The target is a bacterial O-methyltransferase.

Target sequence: MPIVPQQGAFLYMQALAKGAKNIVEFGTSYGISTLYLAAAAKKNGGRVITTEYLPHKAEAARRHFAAAGLADHIELREGDALETLQDIPGGIDFVLLDGWPNLVYPVFKLLEPRLAPRAAIAVDDVEGYTPAMQDYLDYVRNPANGYVSATLKPHKALEYSVKTADADAV

Starting binder sequence: MSFTKSEAEQLKSVLAKNPALKEALERAFAAKSEEELNAAYDIAEKIAIHSNISPPLFSKFLKIEKEFKSAEEFIDFIYSQ

The two are predicted to dock like this:
């Protein structure tokens, strides 16, 4: 699912401004959003780990990463995100969940123990897919779960959440 | 290529409810380039997502243009399962 340029610029600015170094993306697709994240990671001395289930998309994304000169800042893992993301190091400070909507919450829960304090989590296209990701939205919109969240319009809306819990992630 | 009985019943339902899926499959068979093929599969993927088809099941659609002569032949195969 390609991201619109305005949302890509927003993700870049947020990742850059917070100094994000350990960025994780669920749903590489053709790699367009990944390039925005990797540009910020390059500036901050970090990297993006991204994952894609469909081989033809992963292949195209690798060509785009090379053409943009950002391949050295991106680790693309092909396969099921629930398997490829199991061994992500702790200290994740920025997450983009842009894969298949019904996997957004399971993938988030897999990553949650590894989130740094004040980690930012972005989910694209929430108005187009709300029924399928309502479990995720209910979770991050409840401050008792340790997040503050906002729905950012226009376009198909982006949900942006910040982990407010002070405890270190494992 | 094979589908379980449950998968085949799901695919039949999705095809019946989504005429755009047949159109996307027809575009895949007509594609002259990687770009055209990917565009056709992107349409099919959006329908699969909205229809709760799993990624493993959807991935079986990839390269159907190499296994069948037409979208109609592929659809007939699904209905025969």
């Amino acid at each position: 699912m390609p991201i619109v340029p305005q949302q890509g610029a927003f993700l870049y600015m947020q990742a850059l401004a917070k100094g994000a170094k350990n960025i994780v993306e669920f749903g590489t697709s053709y790699g367009i959003s990944t390039l925005y994240l990797a540009a910020a990671a390059k500036k901050n001395g970090g990297r993006v780990i991204t994952t894609e289930y469909l081989p033809h998309k992963a292949e195209a994304a690798r060509r785009h990463f090379a053409a943009a000169g950002l391949a050295d800042h991106i680790e693309l893992r092909e396969g099921d995100a629930l398997e490829t993301l199991q061994d992500i190091p702790g200290g994740i400070d920025f997450v983009l969940l842009d894969g298949w909507p019904n996997l957004v919450y399971p993938v988030f829960k897999l990553l949650e123990p590894r989130l740094a304090p004040r980690a930012a989590i972005a989910v694209d296209d929430v108005e187009g897919y709300t029924p399928a990701m309502q479990d995720y939205l209910d979770y991050v919109r409840n401050p008792a779960n340790g997040y503050v969240s906002a729905t950012l319009k226009p376009h198909k809306a982006l949900e942006y959440s910040v982990k407010t819990a002070d405890a270190d992630a494992v | 290529m094979s589908f379980t009985k449950s998968e085949a019943e799901q695919l039949k339902s999705v095809l019946a409810k989504n005429p755009a899926l047949k159109e996307a499959l027809e575009r895949a068979f007509a594609a002259k380039s990687e770009e055209e093929l990917n565009a056709a599969y992107d349409i099919a993927e959006k329908i699969a997502i909205h229809s709760n088809i799993s990624p493993p099941l959807f991935s079986k659609f990839l390269k159907i243009e190499k296994e069948f002569k037409s979208a109609e032949e592929f659809i007939d195969f699904i209905y025969s399962q």

The structures and the verdicts on binding given here all come from computation; nothing was measured in a laboratory, and whether any of these designs binds is unknown.

## Candidate 1: p.Asn38Ser

This edit shortened a polar side chain on helix 3 of the binder. Predicted binding was reduced relative to the starting design, which stayed the running best. Asn38 had rested against the target's Tyr30. Ser38 made only marginal contact with Tyr30 and His56, while the binder's Ser59, on helix 4, picked up a contact with the target's Tyr53. The likely reason is size: serine offers less surface to the Tyr30 ring than asparagine does, and the new contact at Ser59 did not make up for it.

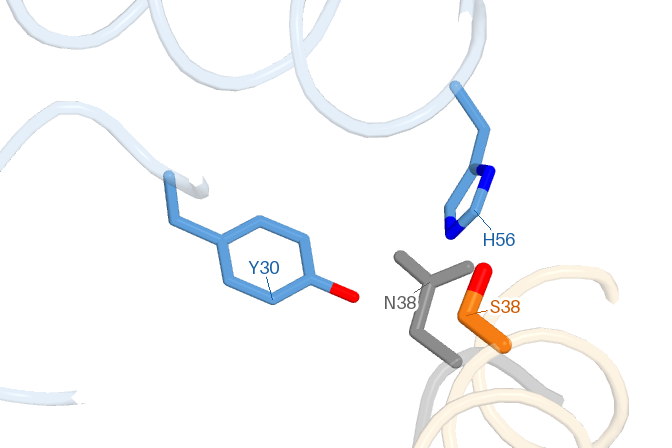
Close-up of p.Asn38Ser, with the old side chain in gray, the new one in orange, and target residues Tyr30 and His56 in blue. Dashes in these pictures mark polar contacts in a single prediction; the text follows the consensus of the predictions, so the two can differ.

## Candidate 2: p.Asn38Lys

Here the same helix 3 position received a long, positively charged side chain. The edit was predicted to weaken binding by a large margin, and the starting design remained the running best. Asn38 had packed against the target's Tyr30; with Lys38 the model did not settle on a reliable placement, so no replacement contacts can be described. Charge is a plausible cause, since this part of the target already carries the basic residues Lys57 and Arg63, which would tend to repel another positive group.

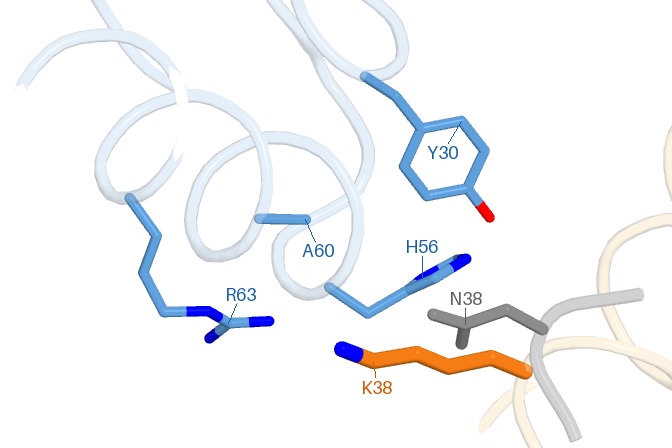
Close-up of p.Asn38Lys, shown with target residues Tyr30, His56, Ala60 and Arg63.

## Candidate 3: p.Ile49Leu

This edit exchanged one aliphatic side chain for another of the same size but different branching, again on helix 3. Predicted binding was reduced sharply, and the running best did not change. Ile49 had been in contact with the target's Trp100, Pro101 and Tyr129, a largely nonpolar surface. The Leu49 version gave no dependable pose, so the fate of those contacts is unclear. Because hydrophobicity and size were nearly preserved, the result suggests that side-chain shape matters here.

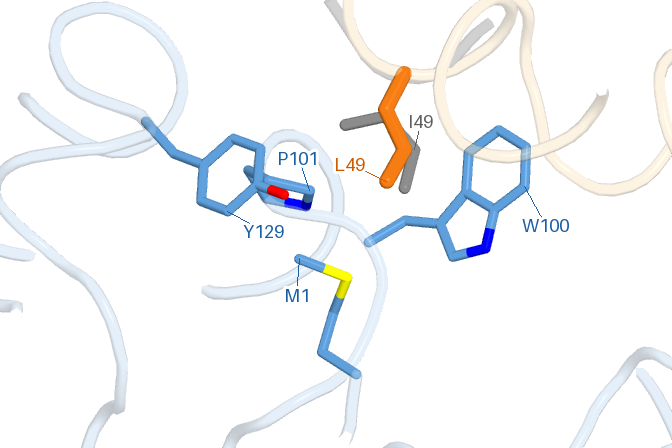
Close-up of p.Ile49Leu, shown with target residues Met1, Trp100, Pro101 and Tyr129.

## Candidate 4: p.Asn38Phe

At position 38 a large aromatic ring now took the place of the asparagine. Predicted binding was improved, and this candidate became the running best, so Phe38 was carried forward. Asn38 had packed on the target's Tyr30 alone; Phe38 packed on both Tyr30 and His56. The gain probably reflects the broad, uncharged face of phenylalanine, which can cover more of these two ring-bearing target residues than asparagine could.

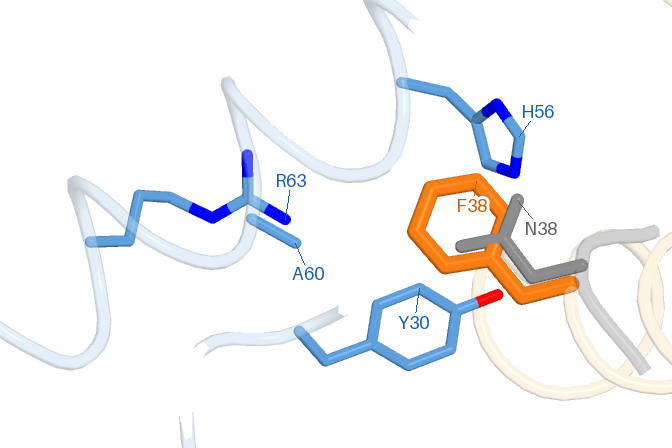
Close-up of p.Asn38Phe, shown with target residues Tyr30, His56, Ala60 and Arg63.

## Candidate 5: p.Glu34Ile

One helical turn before Phe38, this edit replaced an acidic side chain with a greasy one. It was predicted to weaken binding, and the Phe38 design stayed the running best. Glu34 had formed a salt bridge with the target's Arg63, whereas Ile34 had no lasting contact with the target. Elsewhere, the binder's Ser59 gained a contact with Tyr53, and its Leu62 lost those with Leu54 and His56. Loss of the charge pairing is the simplest explanation, as isoleucine cannot answer the positive charge of Arg63.

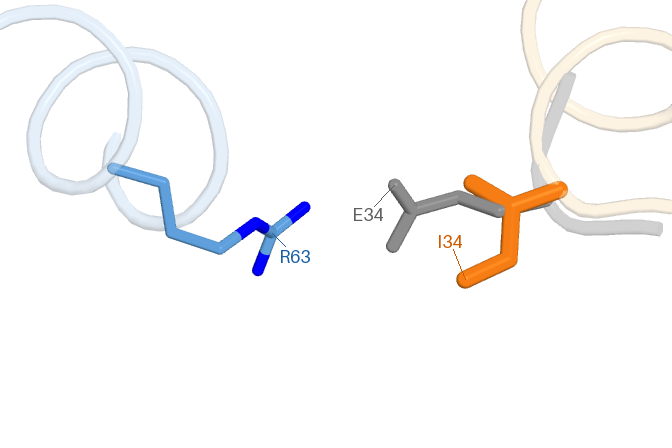
Close-up of p.Glu34Ile, shown with target residue Arg63.

## Candidate 6: p.Phe38Ile

This edit kept position 38 hydrophobic but removed its aromatic ring. Predicted binding was much reduced, and Phe38 was retained in the running best. Phe38 had packed on the target's Tyr30 and His56; for Ile38 the predicted complex was too uncertain to read contacts from. A smaller side chain without a ring may be a poorer partner for Tyr30 and His56, although the uncertain pose leaves that open.

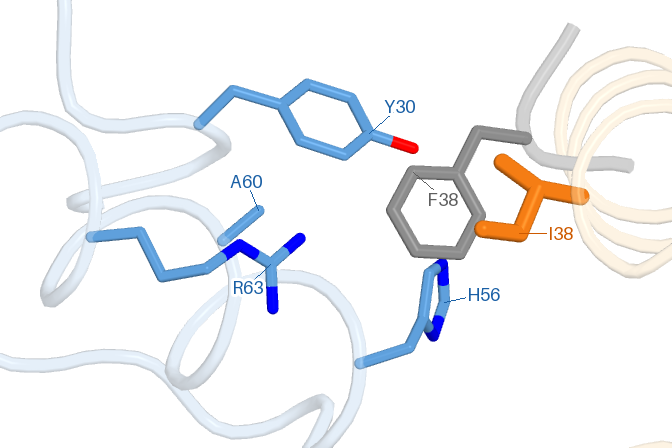
Close-up of p.Phe38Ile, shown with target residues Tyr30, His56, Ala60 and Arg63.

## Candidate 7: p.Asp42Leu

Further along helix 3, an acidic residue was exchanged for a nonpolar one. The edit was predicted to weaken binding severely, leaving the running best in place. Asp42 had both hydrogen-bonded to and packed against the target's Tyr30. Once leucine was there, the modelled complex lost its definition and no contacts could be assigned. Leucine's side chain cannot form a hydrogen bond, which may be why it was a poor substitute beside Tyr30.

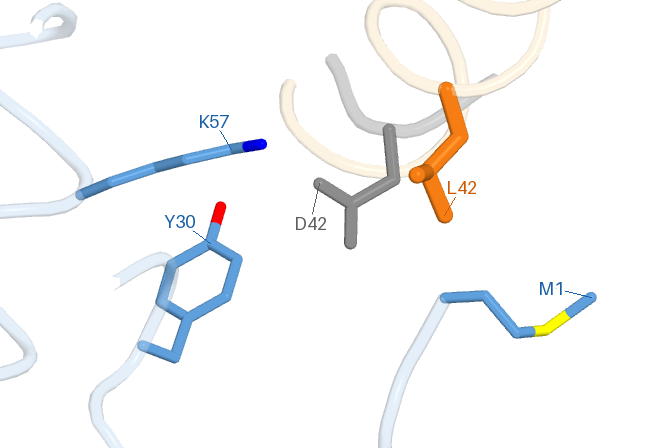
Close-up of p.Asp42Leu, shown with target residues Met1, Tyr30 and Lys57.

## Candidate 8: p.Met1Ser

This edit changed the binder's first residue, in a loop, from a large nonpolar side chain to a small polar one. Predicted binding was improved, and Ser1 joined Phe38 in the new running best. Neither Met1 nor Ser1 of the binder had a steady contact with the target. The differences appeared on helix 4: the binder's Pro55 gained a contact with the target's Leu103 and Ser59 gained one with Tyr53, while Leu62 lost its contacts with Leu54 and His56. These exchanges do not explain how a residue away from the interface produced the improvement.

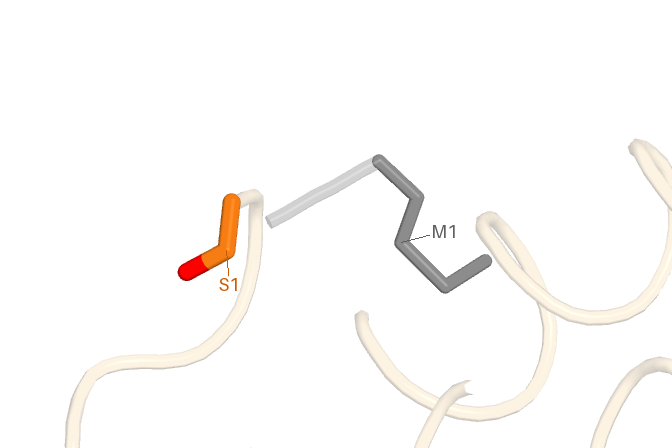
Close-up of p.Met1Ser, with the old binder laid onto the new pose and no target residue close enough to be drawn.

## Candidate 9: p.Phe58Lys

On helix 4, an aromatic side chain gave way to a flexible, positively charged one. Predicted binding was reduced by a wide margin, and the running best was unchanged. Phe58 had packed against the target's Leu54 and Trp100. With Lys58, the prediction offered no trustworthy arrangement of the two proteins. A charged group is a poor match for the nonpolar surface that Leu54 and Trp100 present, which is the likely source of the penalty.

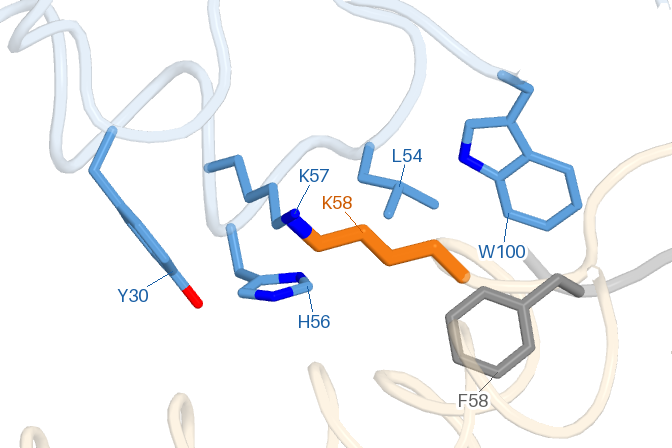
Close-up of p.Phe58Lys, with the variant laid onto the earlier design's pose and target residues Tyr30, Leu54, His56, Lys57 and Trp100 shown.

## Candidate 10: p.Pro55Val

This edit replaced the binder's helix 4 proline with valine, a nonpolar residue without proline's ring. It was predicted to strengthen binding, and Val55 was carried forward with Ser1 and Phe38 as the running best. Pro55 had touched the target's Tyr53, Trp100 and Leu103; Val55 kept Tyr53 and Trp100 but gave up Leu103. Since the listed change is a loss, the contacts do not account for the gain. They show only that valine could still serve the Tyr53 and Trp100 surface.

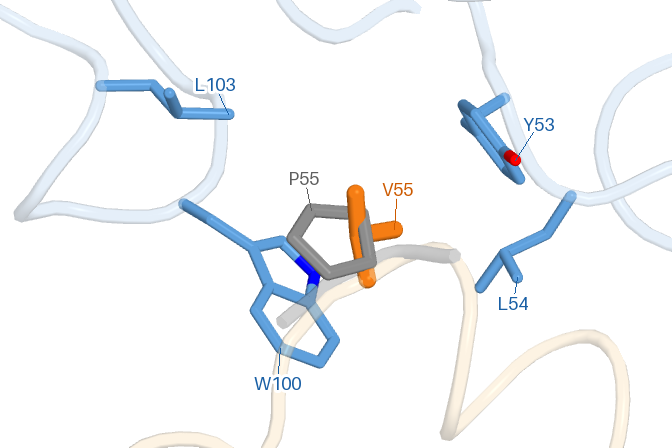
Close-up of p.Pro55Val, shown with target residues Tyr53, Leu54, Trp100 and Leu103.

## Candidate 11: p.Ser59Met

Also on helix 4, a small polar side chain was enlarged to a long, nonpolar one. Predicted binding was greatly reduced, and Ser59 stayed in the running best. Ser59 had packed on the target's Tyr53. Met59 kept that contact and added the target's Leu54 and Pro55, so the additional touching did not translate into a better prediction. One possibility is that methionine was too bulky for this spot, though the contacts alone cannot confirm it.

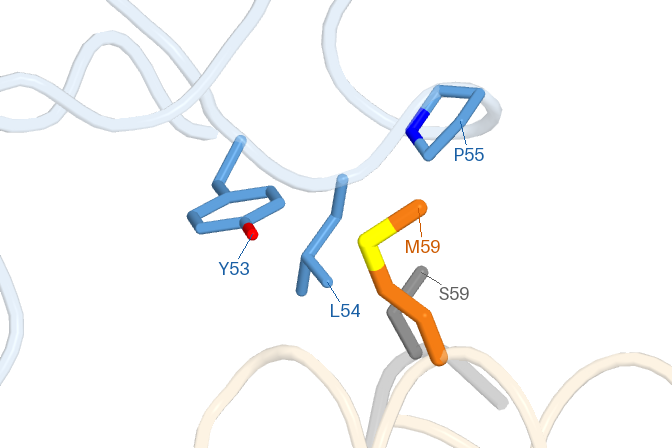
Close-up of p.Ser59Met, shown with target residues Tyr53, Leu54 and Pro55.

## Candidate 12: p.Phe38Ile

The exchange of phenylalanine for isoleucine was tried again, now alongside Ser1 and Val55. Once more it was predicted to weaken binding by a large amount, and Phe38 stayed. This time the pose could be read: Phe38 had packed on the target's Tyr30 and His56, while Ile38 kept only Tyr30. The binder's Leu62 gained contacts with Leu54 and His56, but these did not compensate. The smaller, non-aromatic side chain probably covers this patch less well.

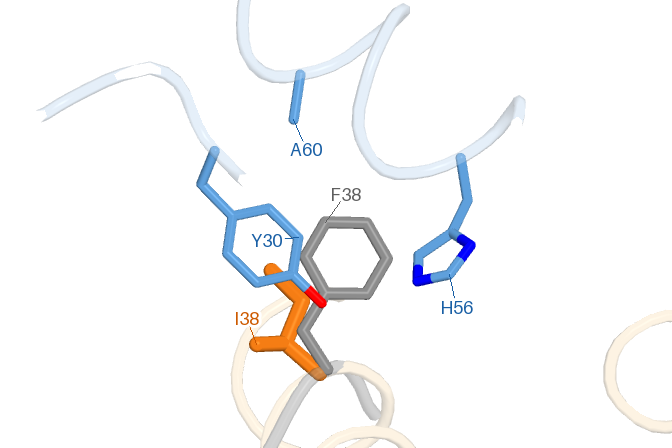
Close-up of p.Phe38Ile in the later design, shown with target residues Tyr30, His56 and Ala60.

## Candidate 13: p.Ile49Phe

This edit put a bulkier aromatic side chain at helix 3 position 49. Predicted binding was sharply reduced, and Ile49 remained in the running best. Ile49 had packed on the target's Trp100, Pro101 and Tyr129; Phe49 held all three and also reached Asn102 and Ala132. More contacts again came with a worse prediction. Phenylalanine may be too large to fit comfortably here, and the earlier setback with leucine likewise points to a site that is particular about shape.

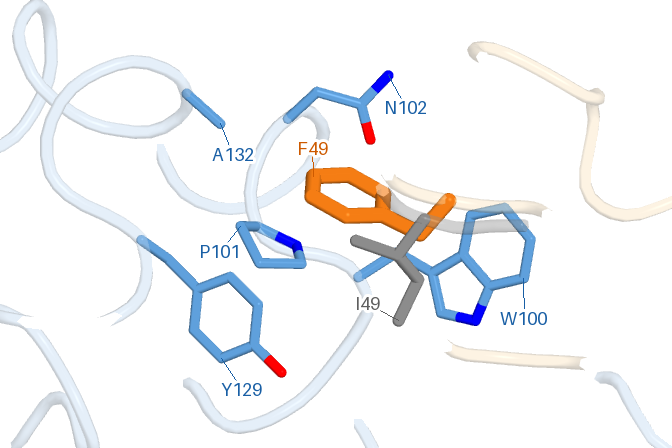
Close-up of p.Ile49Phe, shown with target residues Trp100, Pro101, Asn102, Tyr129 and Ala132.

## Candidate 14: p.Glu45Asp

Here helix 3 kept its negative charge at position 45, but on a shorter side chain. The edit was predicted to weaken binding markedly, and the running best held. Glu45 had formed a salt bridge with the target's Lys57, together with a hydrogen bond to Trp100 and packing against it. The Asp45 model gave no firm pose in which to look for these interactions. As the charge was the same, the shorter reach of aspartate is the likeliest culprit.

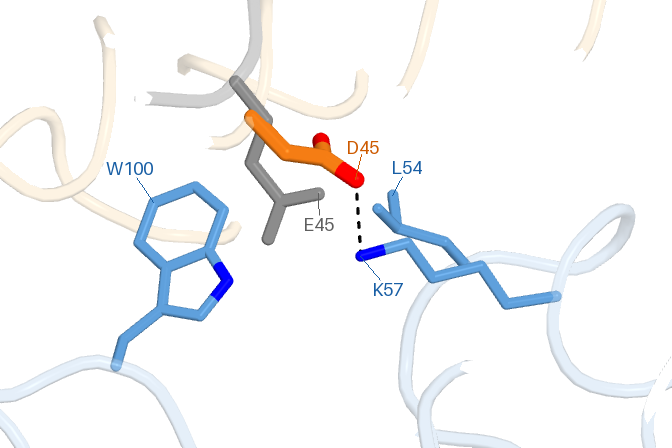
Close-up of p.Glu45Asp, shown with target residues Leu54, Lys57 and Trp100.

## Candidate 15: p.Ala48Ser

This edit added a hydroxyl group to a small side chain on helix 3. Predicted binding was reduced, and Ala48 was kept. Both Ala48 and Ser48 only grazed the target's Trp100. Elsewhere, the binder's Val55 gained a contact with Leu54 and Leu62 gained one with His56, so the contacts offer no clear reason for the decline. Placing a polar group beside Trp100 without an evident partner may have carried a cost.

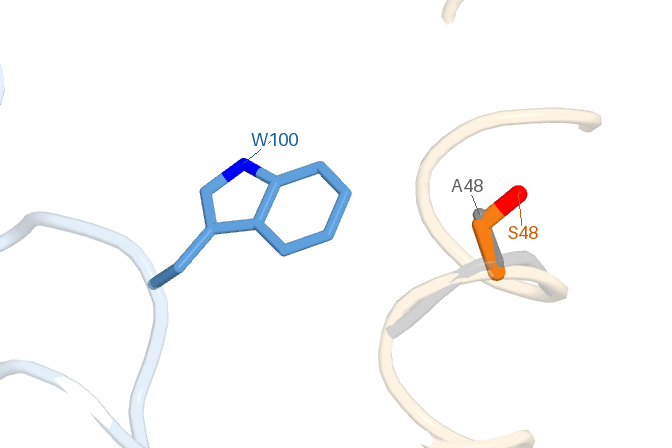
Close-up of p.Ala48Ser, shown with target residue Trp100.

## The overall best

The best design overall was the one carrying p.Asn38Phe, p.Met1Ser and p.Pro55Val. Its predicted binding was far better than that of the starting design, and its modelled interface was confident.

Final binder sequence: SSFTKSEAEQLKSVLAKNPALKEALERAFAAKSEEELFAAYDIAEKIAIHSNISVPLFSKFLKIEKEFKSAEEFIDFIYSQ

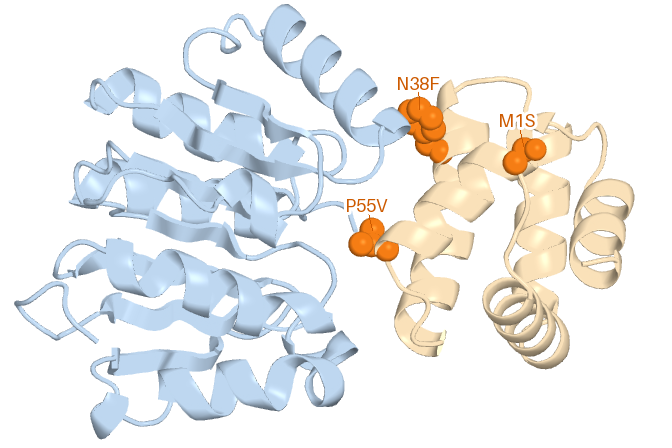
The whole final complex, with the target in pale blue, the binder in pale orange, and the side chains that differ from the start (positions 1, 38 and 55) as orange spheres.

## What this target wants from a binder

The predictions favor a binder whose helix 3 combines acidic and hydrophobic side chains. Glutamates at 34 and 45 suit the target's Arg63 and Lys57, and position 45 appears to need glutamate's full length, not just its charge. Asp42 is best kept polar, for its hydrogen bond to Tyr30. Position 38 favors phenylalanine against Tyr30 and His56; asparagine ranked lower, and serine, lysine and isoleucine each fell short of the design they were tried in.

Around Trp100, the predictions favor snug nonpolar packing. Ile49 outperformed both leucine and phenylalanine, and Ala48 outperformed serine. On helix 4, Phe58 should stay hydrophobic rather than become lysine, valine is preferred to proline at 55, and Ser59 is better left small than enlarged to methionine. Tyr41, His50 and Pro56 also touch the target in the final model, but they were never varied, so their importance is untested.

What to avoid, on this evidence, is positive charge at 38 or 58, loss of the acidic groups facing Arg63, Lys57 and Tyr30, and extra bulk at 49 or 59. Added contacts alone are a poor guide, as both bulky edits showed. The benefits of Ser1 and Val55 are best treated as predicted but unexplained.